# Reshaping a nanobody against an Acinetobacter TusA protein

The target is a TusA family sulfurtransferase from Acinetobacter, possibly a single domain of the full protein, and the binder is a nanobody. Nothing here is measured: the structures and all effects on binding are computed predictions.

Target sequence: MIHPHHIVDARQQPCPMPILMLKRALKSLAKGQIILVQSTDPHSQQDLTHFCQVQGLTIHHSEVQHDEFYYYIES

Starting nanobody: EVQLVESGGGLVQTGGSLRLSCTASGSISKFAGMGWYRQVPGTQYELVAGINSYGTLMYEDSVKGRFTISRDNAKNTLYLQMNSLKPEDTGMYYCAGFDLPTVKESWGQGTQVTVSS

This is the structural model for those sequences.
Amino acid sequence: MIHPHHIVDARQQPCPMPILMLKRALKSLAKGQIILVQSTDPHSQQDLTHFCQVQGLTIHHSEVQHDEFYYYIES
Amino acid sequence: EVQLVESGGGLVQTGGSLRLSCTASGSISKFAGMGWYRQVPGTQYELVAGINSYGTLMYEDSVKGRFTISRDNAKNTLYLQMNSLKPEDTGMYYCAGFDLPTVKESWGQGTQVTVSS
């Protein structure tokens, strides 16, 4: 089980809001911390993957449960 | 850099209507999302209405059924039709656009909406 240092609850937020909320949270976190982003927009996988790629961030794990999307991202 | 300019604000009586326009200096189709935000005095900006490139609409609960967001890509313009206006709708209204992948933000300078009793 991955234990996040911070949770970004972006459920019920359409794209690009989950990415904006992640971007804001990253400003306050130290490198190497795990952020859980929760989303209900299926487009979030493509958009978060692209964001993390250009920012040099790693998505360690992602999963879908009960039509919700979970992303574990290292800052 | 795309510039956004709002217009259409003004003074209107309770129950009245206004149509806000946000004209872009470039193509608005580049934005992954656009929206109208308002500033309540002494507070942060709050989303009033949003539209994204997938066609998803979002409205603040207090404006649902009264406000309609729309965009015209040919005119590079975002609209907010505001009906059944109430005094609590008074505020400075800002147009914003958000570009992927880093969510680069573009903001207008705002247009004042004042709803009198």

Residues are numbered sequentially along each chain, without an antibody numbering scheme. Swaps are always in the binder, and each step is compared with the baseline, the best design up to that point.

At the start, CDR1 and CDR2 meet a target loop running from P14 to P16. Binder A32 rests on P16, T56 and M58 cover P14, and N52 hydrogen-bonds to the backbone of C15. Binder Y54 lies against target C15 and H43.

CDR3 faces the target's helices, with F98 on L20, L100 on D47, P101 on H50 and V54, and V103 on I19 and L20. The backbones of binder T102 and V103 hydrogen-bond to target K23.

## Step 1: G33F

G33F presumably makes the binder inferior to the baseline. The CDR1 glycine only grazes target P16, whereas phenylalanine covers P16 and M17. Other nonpolar contacts form too, but binder A32 leaves P16 and T102 loses its bond to target K23. The ring may be too bulky to fit without displacing its neighbors, and it is dropped.

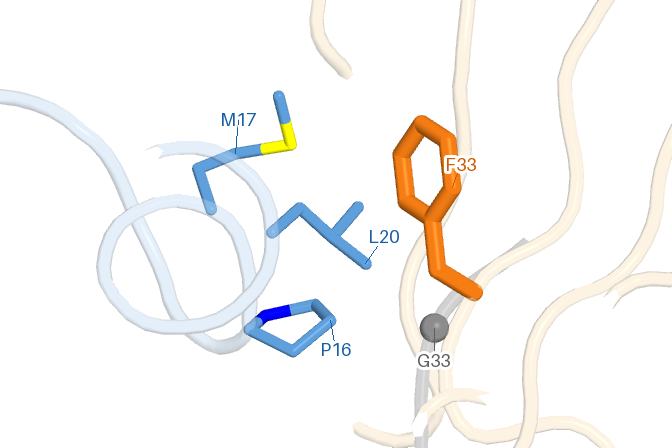
G33F beside target P16, M17 and L20, with the old side chain gray, the new one orange and target residues blue. Only one of the repeated predictions is pictured each time, with dashes for its possible hydrogen bonds; the text goes by what most predictions agree on, which may be fewer bonds.

## Step 2: G33L and Y54R

Relative to the baseline, G33L with Y54R gives a better predicted binder. Leucine settles on target P16 without dislodging binder A32. In CDR2, arginine gives up the tyrosine's contact with target C15 but stays against H43 and adds a hydrogen bond to it. Binder L47 and M58 also reach target M17, and L100 reaches P16.

Moderate nonpolar bulk and a new polar bond are both plausible benefits, though their shares cannot be separated. Both swaps enter the baseline.

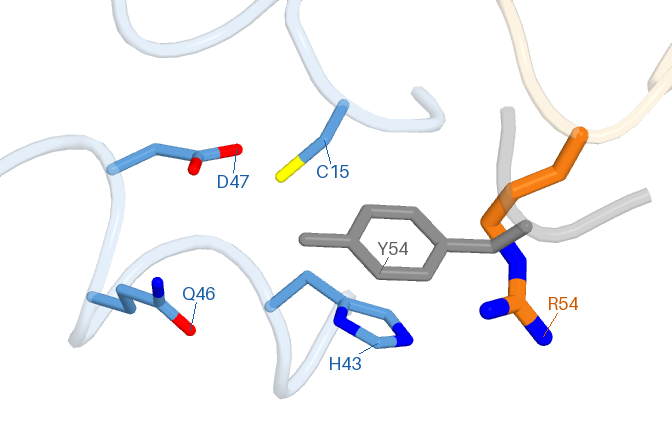
Y54R with target C15, H43, Q46 and D47.

## Step 3: F98L

With F98L, the modelled hold on the target loosens. The CDR3 phenylalanine lies on target L20, and leucine touches both L20 and P16. These contacts do not explain the decline, and the baseline keeps F98.

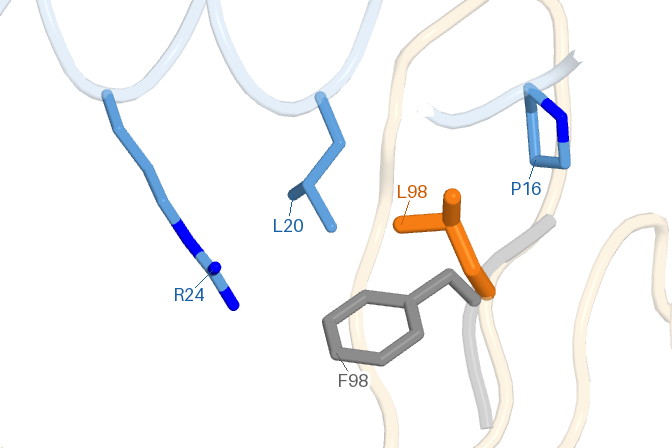
F98L with target P16, L20 and R24.

## Step 4: P101R

P101R is predicted to enhance affinity. Proline's packing against target H50 and V54 gives way to a hydrogen bond from the binder's backbone to H50. Framework Y37 now touches and hydrogen-bonds to target R24, and F98 reaches P16. Meanwhile, binder L100 leaves target P16, and V103 loses L20 and its bond to K23.

The arginine forms no salt bridge, so the gain may come from releasing proline's constraint on CDR3. R101 is carried forward.

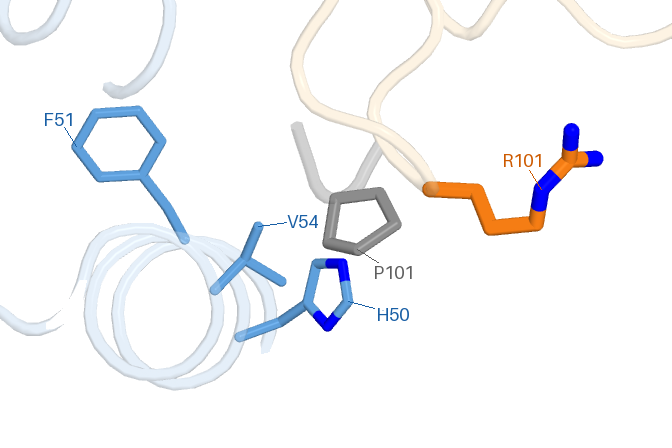
P101R with target H50, F51 and V54.

## Step 5: L100Q and V103W

L100Q with V103W presumably leaves binding on par with the baseline. Binder L100 touches target I19 and D47 and bonds to H50 through its backbone, while glutamine merely brushes H50. At binder position 103, valine meets target K23, F51 and V54; tryptophan spreads across P16, I19, L20, D47 and F51 and hydrogen-bonds to H50. Binder Y37 loses target R24, which the backbone of binder Y45 picks up.

Gains at one position may offset losses at the other. Neither swap is kept.

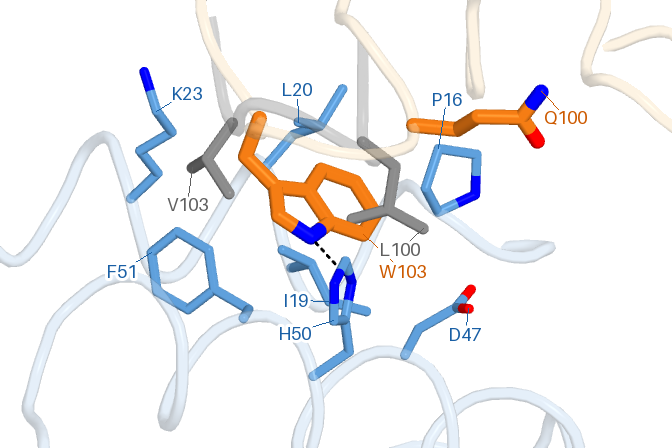
V103W and L100Q with target P16, I19, L20, K23, D47, H50 and F51.

## Step 6: L33G and L100F

Relative to the baseline, L33G with L100F yields a far poorer predicted binder. Glycine removes the side chain covering target P16, and phenylalanine puts a rigid ring where leucine meets I19 and D47. The variant has no reliable modelled placement, so neither swap can be singled out. Both leucines stay.

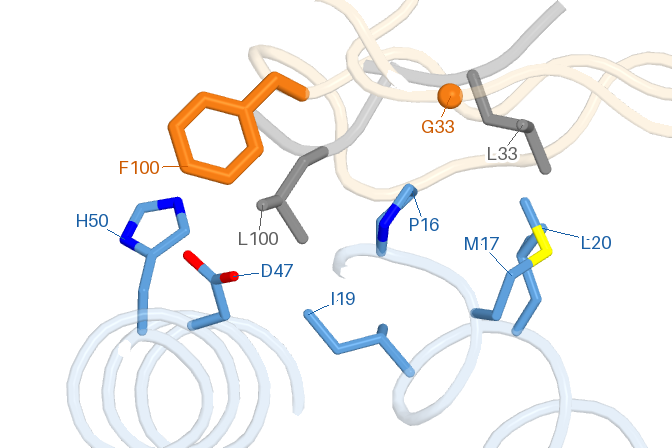
L100F and L33G with target P16, M17, I19, L20, D47 and H50.

## Step 7: V103N

With V103N, the predicted grip weakens. Asparagine keeps valine's contact with target F51, trades V54 for Q55, and bonds to K23 through its backbone. Elsewhere, binder Y37 lets go of target R24, and E105 leaves L20. A small polar amide is probably a poor match for this largely nonpolar patch, and the swap is discarded.

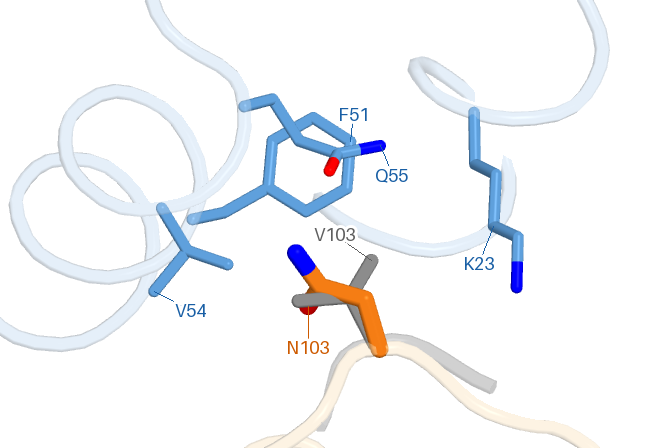
V103N with target K23, F51, V54 and Q55.

## Step 8: F98L and V103W

Together, F98L and V103W are expected to enhance affinity. Binder position 98 shifts from target P16, I19 and L20 to P16 and K23. Tryptophan spans target P16, I19, D47 and F51, hydrogen-bonds to H50, and bonds to K23 through its backbone. Binder E105 gains packing against K23, while Y37 loses target R24 and L100 loses D47.

F98L alone was unfavorable on an earlier baseline, and V103W was neutral alongside L100Q. One reading is that the smaller leucine makes room for the indole, although neither swap is tested alone here. Both join the baseline.

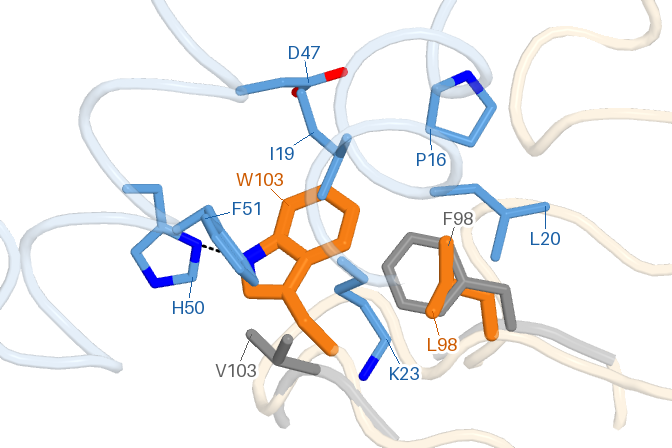
V103W and F98L with target P16, I19, L20, K23, D47, H50 and F51.

## Step 9: A32V

A32V presumably leaves the binder level with the baseline. Valine rests on target P16 just as alanine does. Binder W103 gains target V54, while E105 loses its packing against K23. The extra methyl groups appear to add little, and A32 remains.

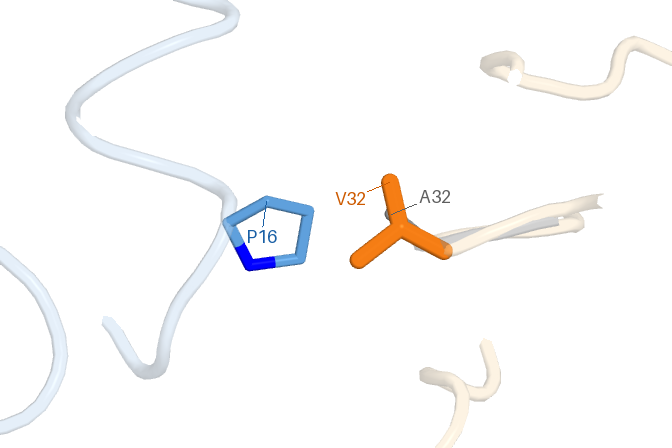
A32V with target P16.

## Step 10: T102S

Relative to the baseline, T102S gives an equivalent predicted binder. Threonine and serine both only skim target V54 and Q55, so the missing methyl group probably has little to do at the interface. The baseline is unchanged.

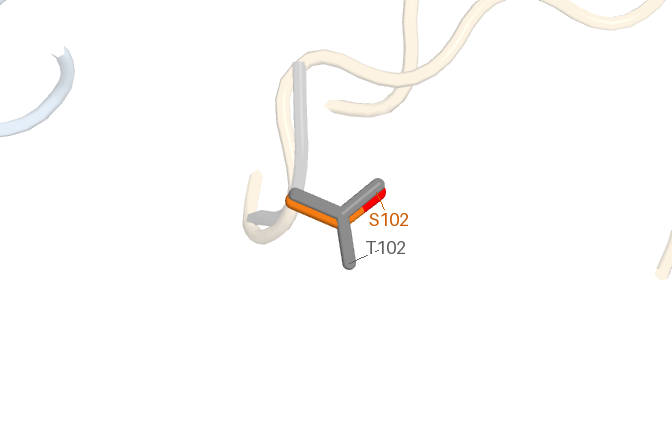
T102S, with no target residue near enough to be drawn.

## Step 11: N52D and E105G

With N52D and E105G, the computed hold loosens sharply. Binder N52 hydrogen-bonds to the backbone of target C15, and aspartate lacks its side-chain donor. Glycine removes the carboxylate that forms salt bridges with target K23 and R24. Either loss could matter, but the complex is too uncertain to tell. Both swaps are dropped.

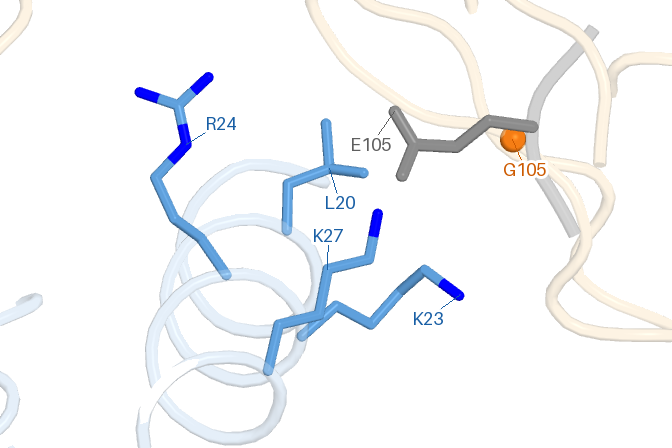
E105G with target L20, K23, R24 and K27.

## Step 12: T56S and L98Y

T56S with L98Y is predicted to diminish affinity greatly. Threonine covers target P14, whereas serine finds no stable contact. Tyrosine lies on target L20 instead of leucine's P16 and K23. Binder W103 gains L20 but loses its backbone bond to K23, and E105 stops packing against that lysine. The baseline's salt bridge from binder R54 to target D41 also disappears.

An aromatic ring may crowd the tryptophan, though the lost threonine methyl could contribute as well. Neither swap is kept.

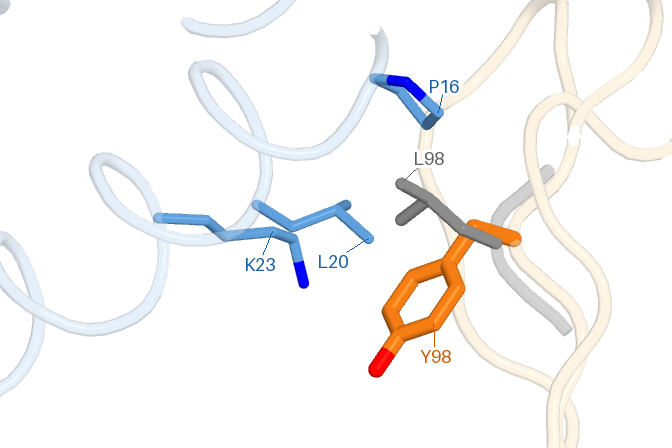
L98Y with target P16, L20 and K23.

## Step 13: R54F and W103S

R54F with W103S presumably makes the binder far inferior to the baseline. Phenylalanine cannot reproduce arginine's salt bridge to target D41 or its hydrogen bond to H43. Serine is much too small to span P16, I19, D47 and F51. With both sites changed, no dependable binding arrangement emerges, and the pair is discarded.

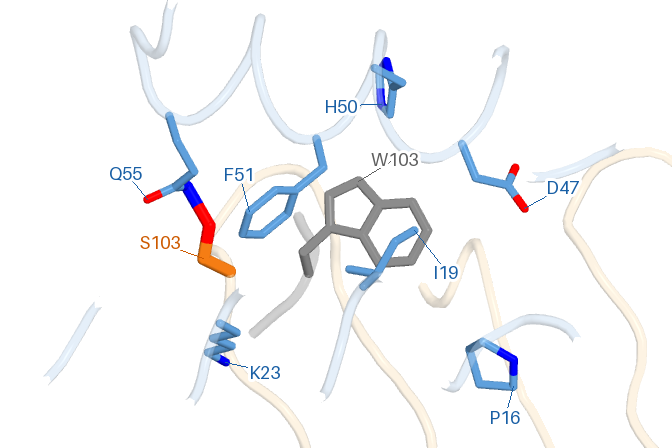
W103S with target P16, I19, K23, D47, H50, F51 and Q55.

## Step 14: E105D

Relative to the baseline, E105D makes a poorer predicted binder. Glutamate lies along target K23 and pairs with both K23 and R24, while aspartate retains only the salt bridge to K23. The charge is the same, so the shorter reach is the likely cause. E105 stays.

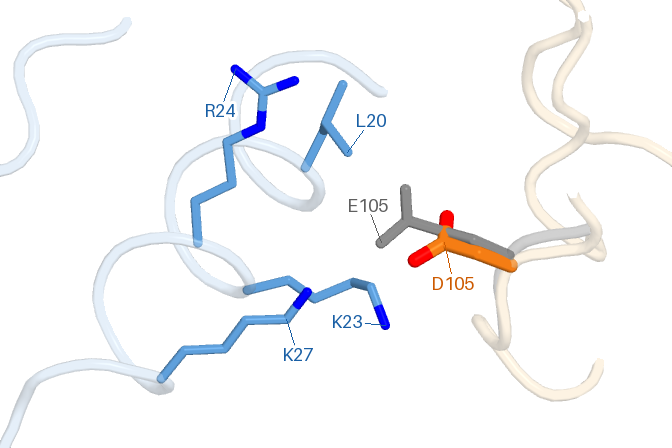
E105D with target L20, K23, R24 and K27.

## Step 15: W103H

With W103H, the modelled hold slackens markedly. Histidine still touches target I19 and F51 and keeps the backbone bond to K23. However, it loses P16 and D47, and it meets H50 without a hydrogen bond. This lone swap suggests that the indole's breadth and the placement of its donor matter, beyond simply being aromatic. W103 stays.

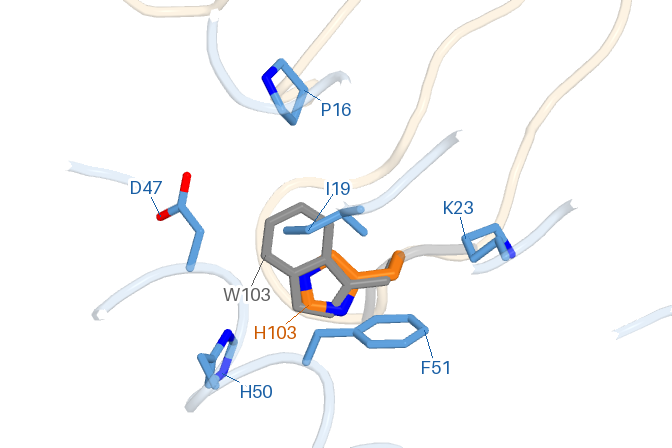
W103H with target P16, I19, K23, D47, H50 and F51.

## Step 16: L33P and R101L

L33P with R101L is expected to diminish affinity severely. Proline replaces the leucine on target P16 and may distort CDR1. Binder R101 by now has only marginal contact with target H50 and V54, so leucine there removes little direct interaction, though it could alter the loop. The variant cannot be placed with confidence, leaving the cause unresolved, and neither swap is kept.

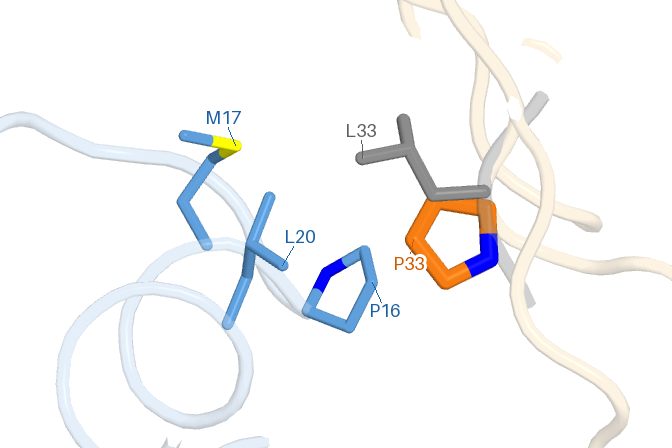
L33P, laid onto the earlier design's pose, with target P16, M17 and L20.

## Step 17: R54G and E105R

R54G with E105R presumably leaves binding far below the baseline. Glycine gives up arginine's bonds to target D41 and H43 and makes no lasting contact. At binder position 105, arginine loses the salt bridges to target K23 and R24 and only grazes L20. Binder L98 also slides from K23 to L20.

Lost charge pairing at both sites, perhaps with repulsion from the target's basic residues, would explain the drop. Both swaps are discarded.

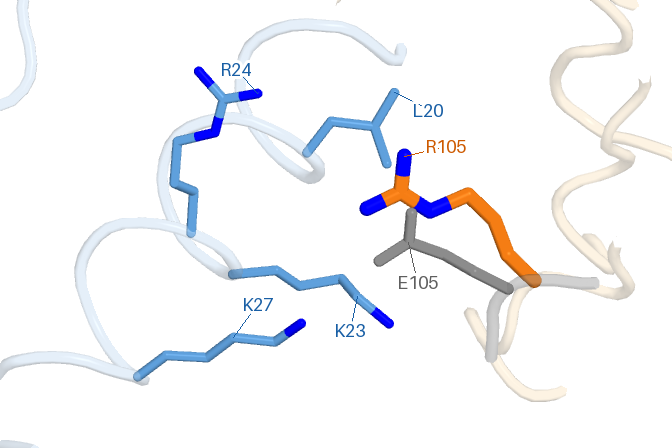
E105R with target L20, K23, R24 and K27.

## Step 18: L98R

Relative to the baseline, L98R produces a much poorer predicted binder. Leucine sits against target P16 and K23, and with arginine no trustworthy complex is modelled. A long cation probably fits badly between a nonpolar ring and a lysine. L98 is retained.

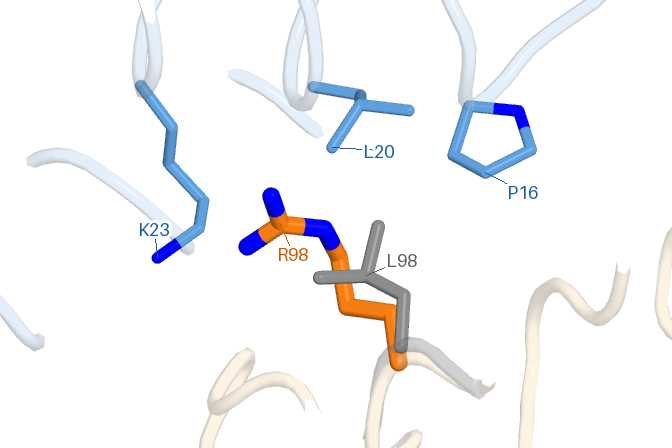
L98R, laid onto the earlier design's pose, with target P16, L20 and K23.

## The final design

The best design is the baseline from step 8, carrying G33L, Y54R, F98L, P101R and V103W. It is predicted to bind far better than the starting nanobody, with a confidently modelled interface.

Final nanobody: EVQLVESGGGLVQTGGSLRLSCTASGSISKFALMGWYRQVPGTQYELVAGINSRGTLMYEDSVKGRFTISRDNAKNTLYLQMNSLKPEDTGMYYCAGLDLRTWKESWGQGTQVTVSS

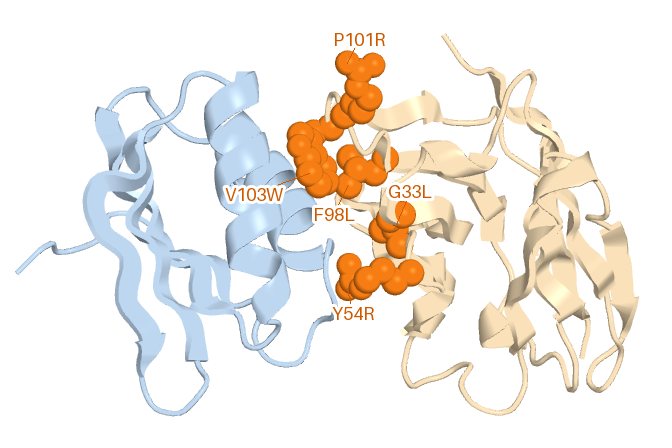
The final complex, with the target pale blue, the binder pale orange and side chains that differ from the start as orange spheres.

## What this target wants

The predictions favor close nonpolar cover around target P16, supplied by binder A32, L33, L98 and W103. Tryptophan at 103 is central, reaching across to target I19 and F51 and hydrogen-bonding to H50. It fares best with leucine beside it at 98. Binder T56 and M58 cover target P14, while framework L47 and Y37 meet M17 and L20.

Around this core, the predictions favor matched polar partners: binder R54 for target D41 and H43, N52 for the C15 backbone, and a full-length glutamate at 105 for K23 and R24. Support for R54 and N52 comes only from paired swaps. Arginine is preferred to proline at binder position 101, perhaps for loop shape, while 32 and 102 tolerate conservative changes.

The changes to avoid, on these predictions, are phenylalanine at binder position 33, arginine at 98, smaller polar residues at 103, and shortening or removing the acid at 105. Added contacts alone do not guarantee a predicted gain, and a swap that falls short in one setting may help in another.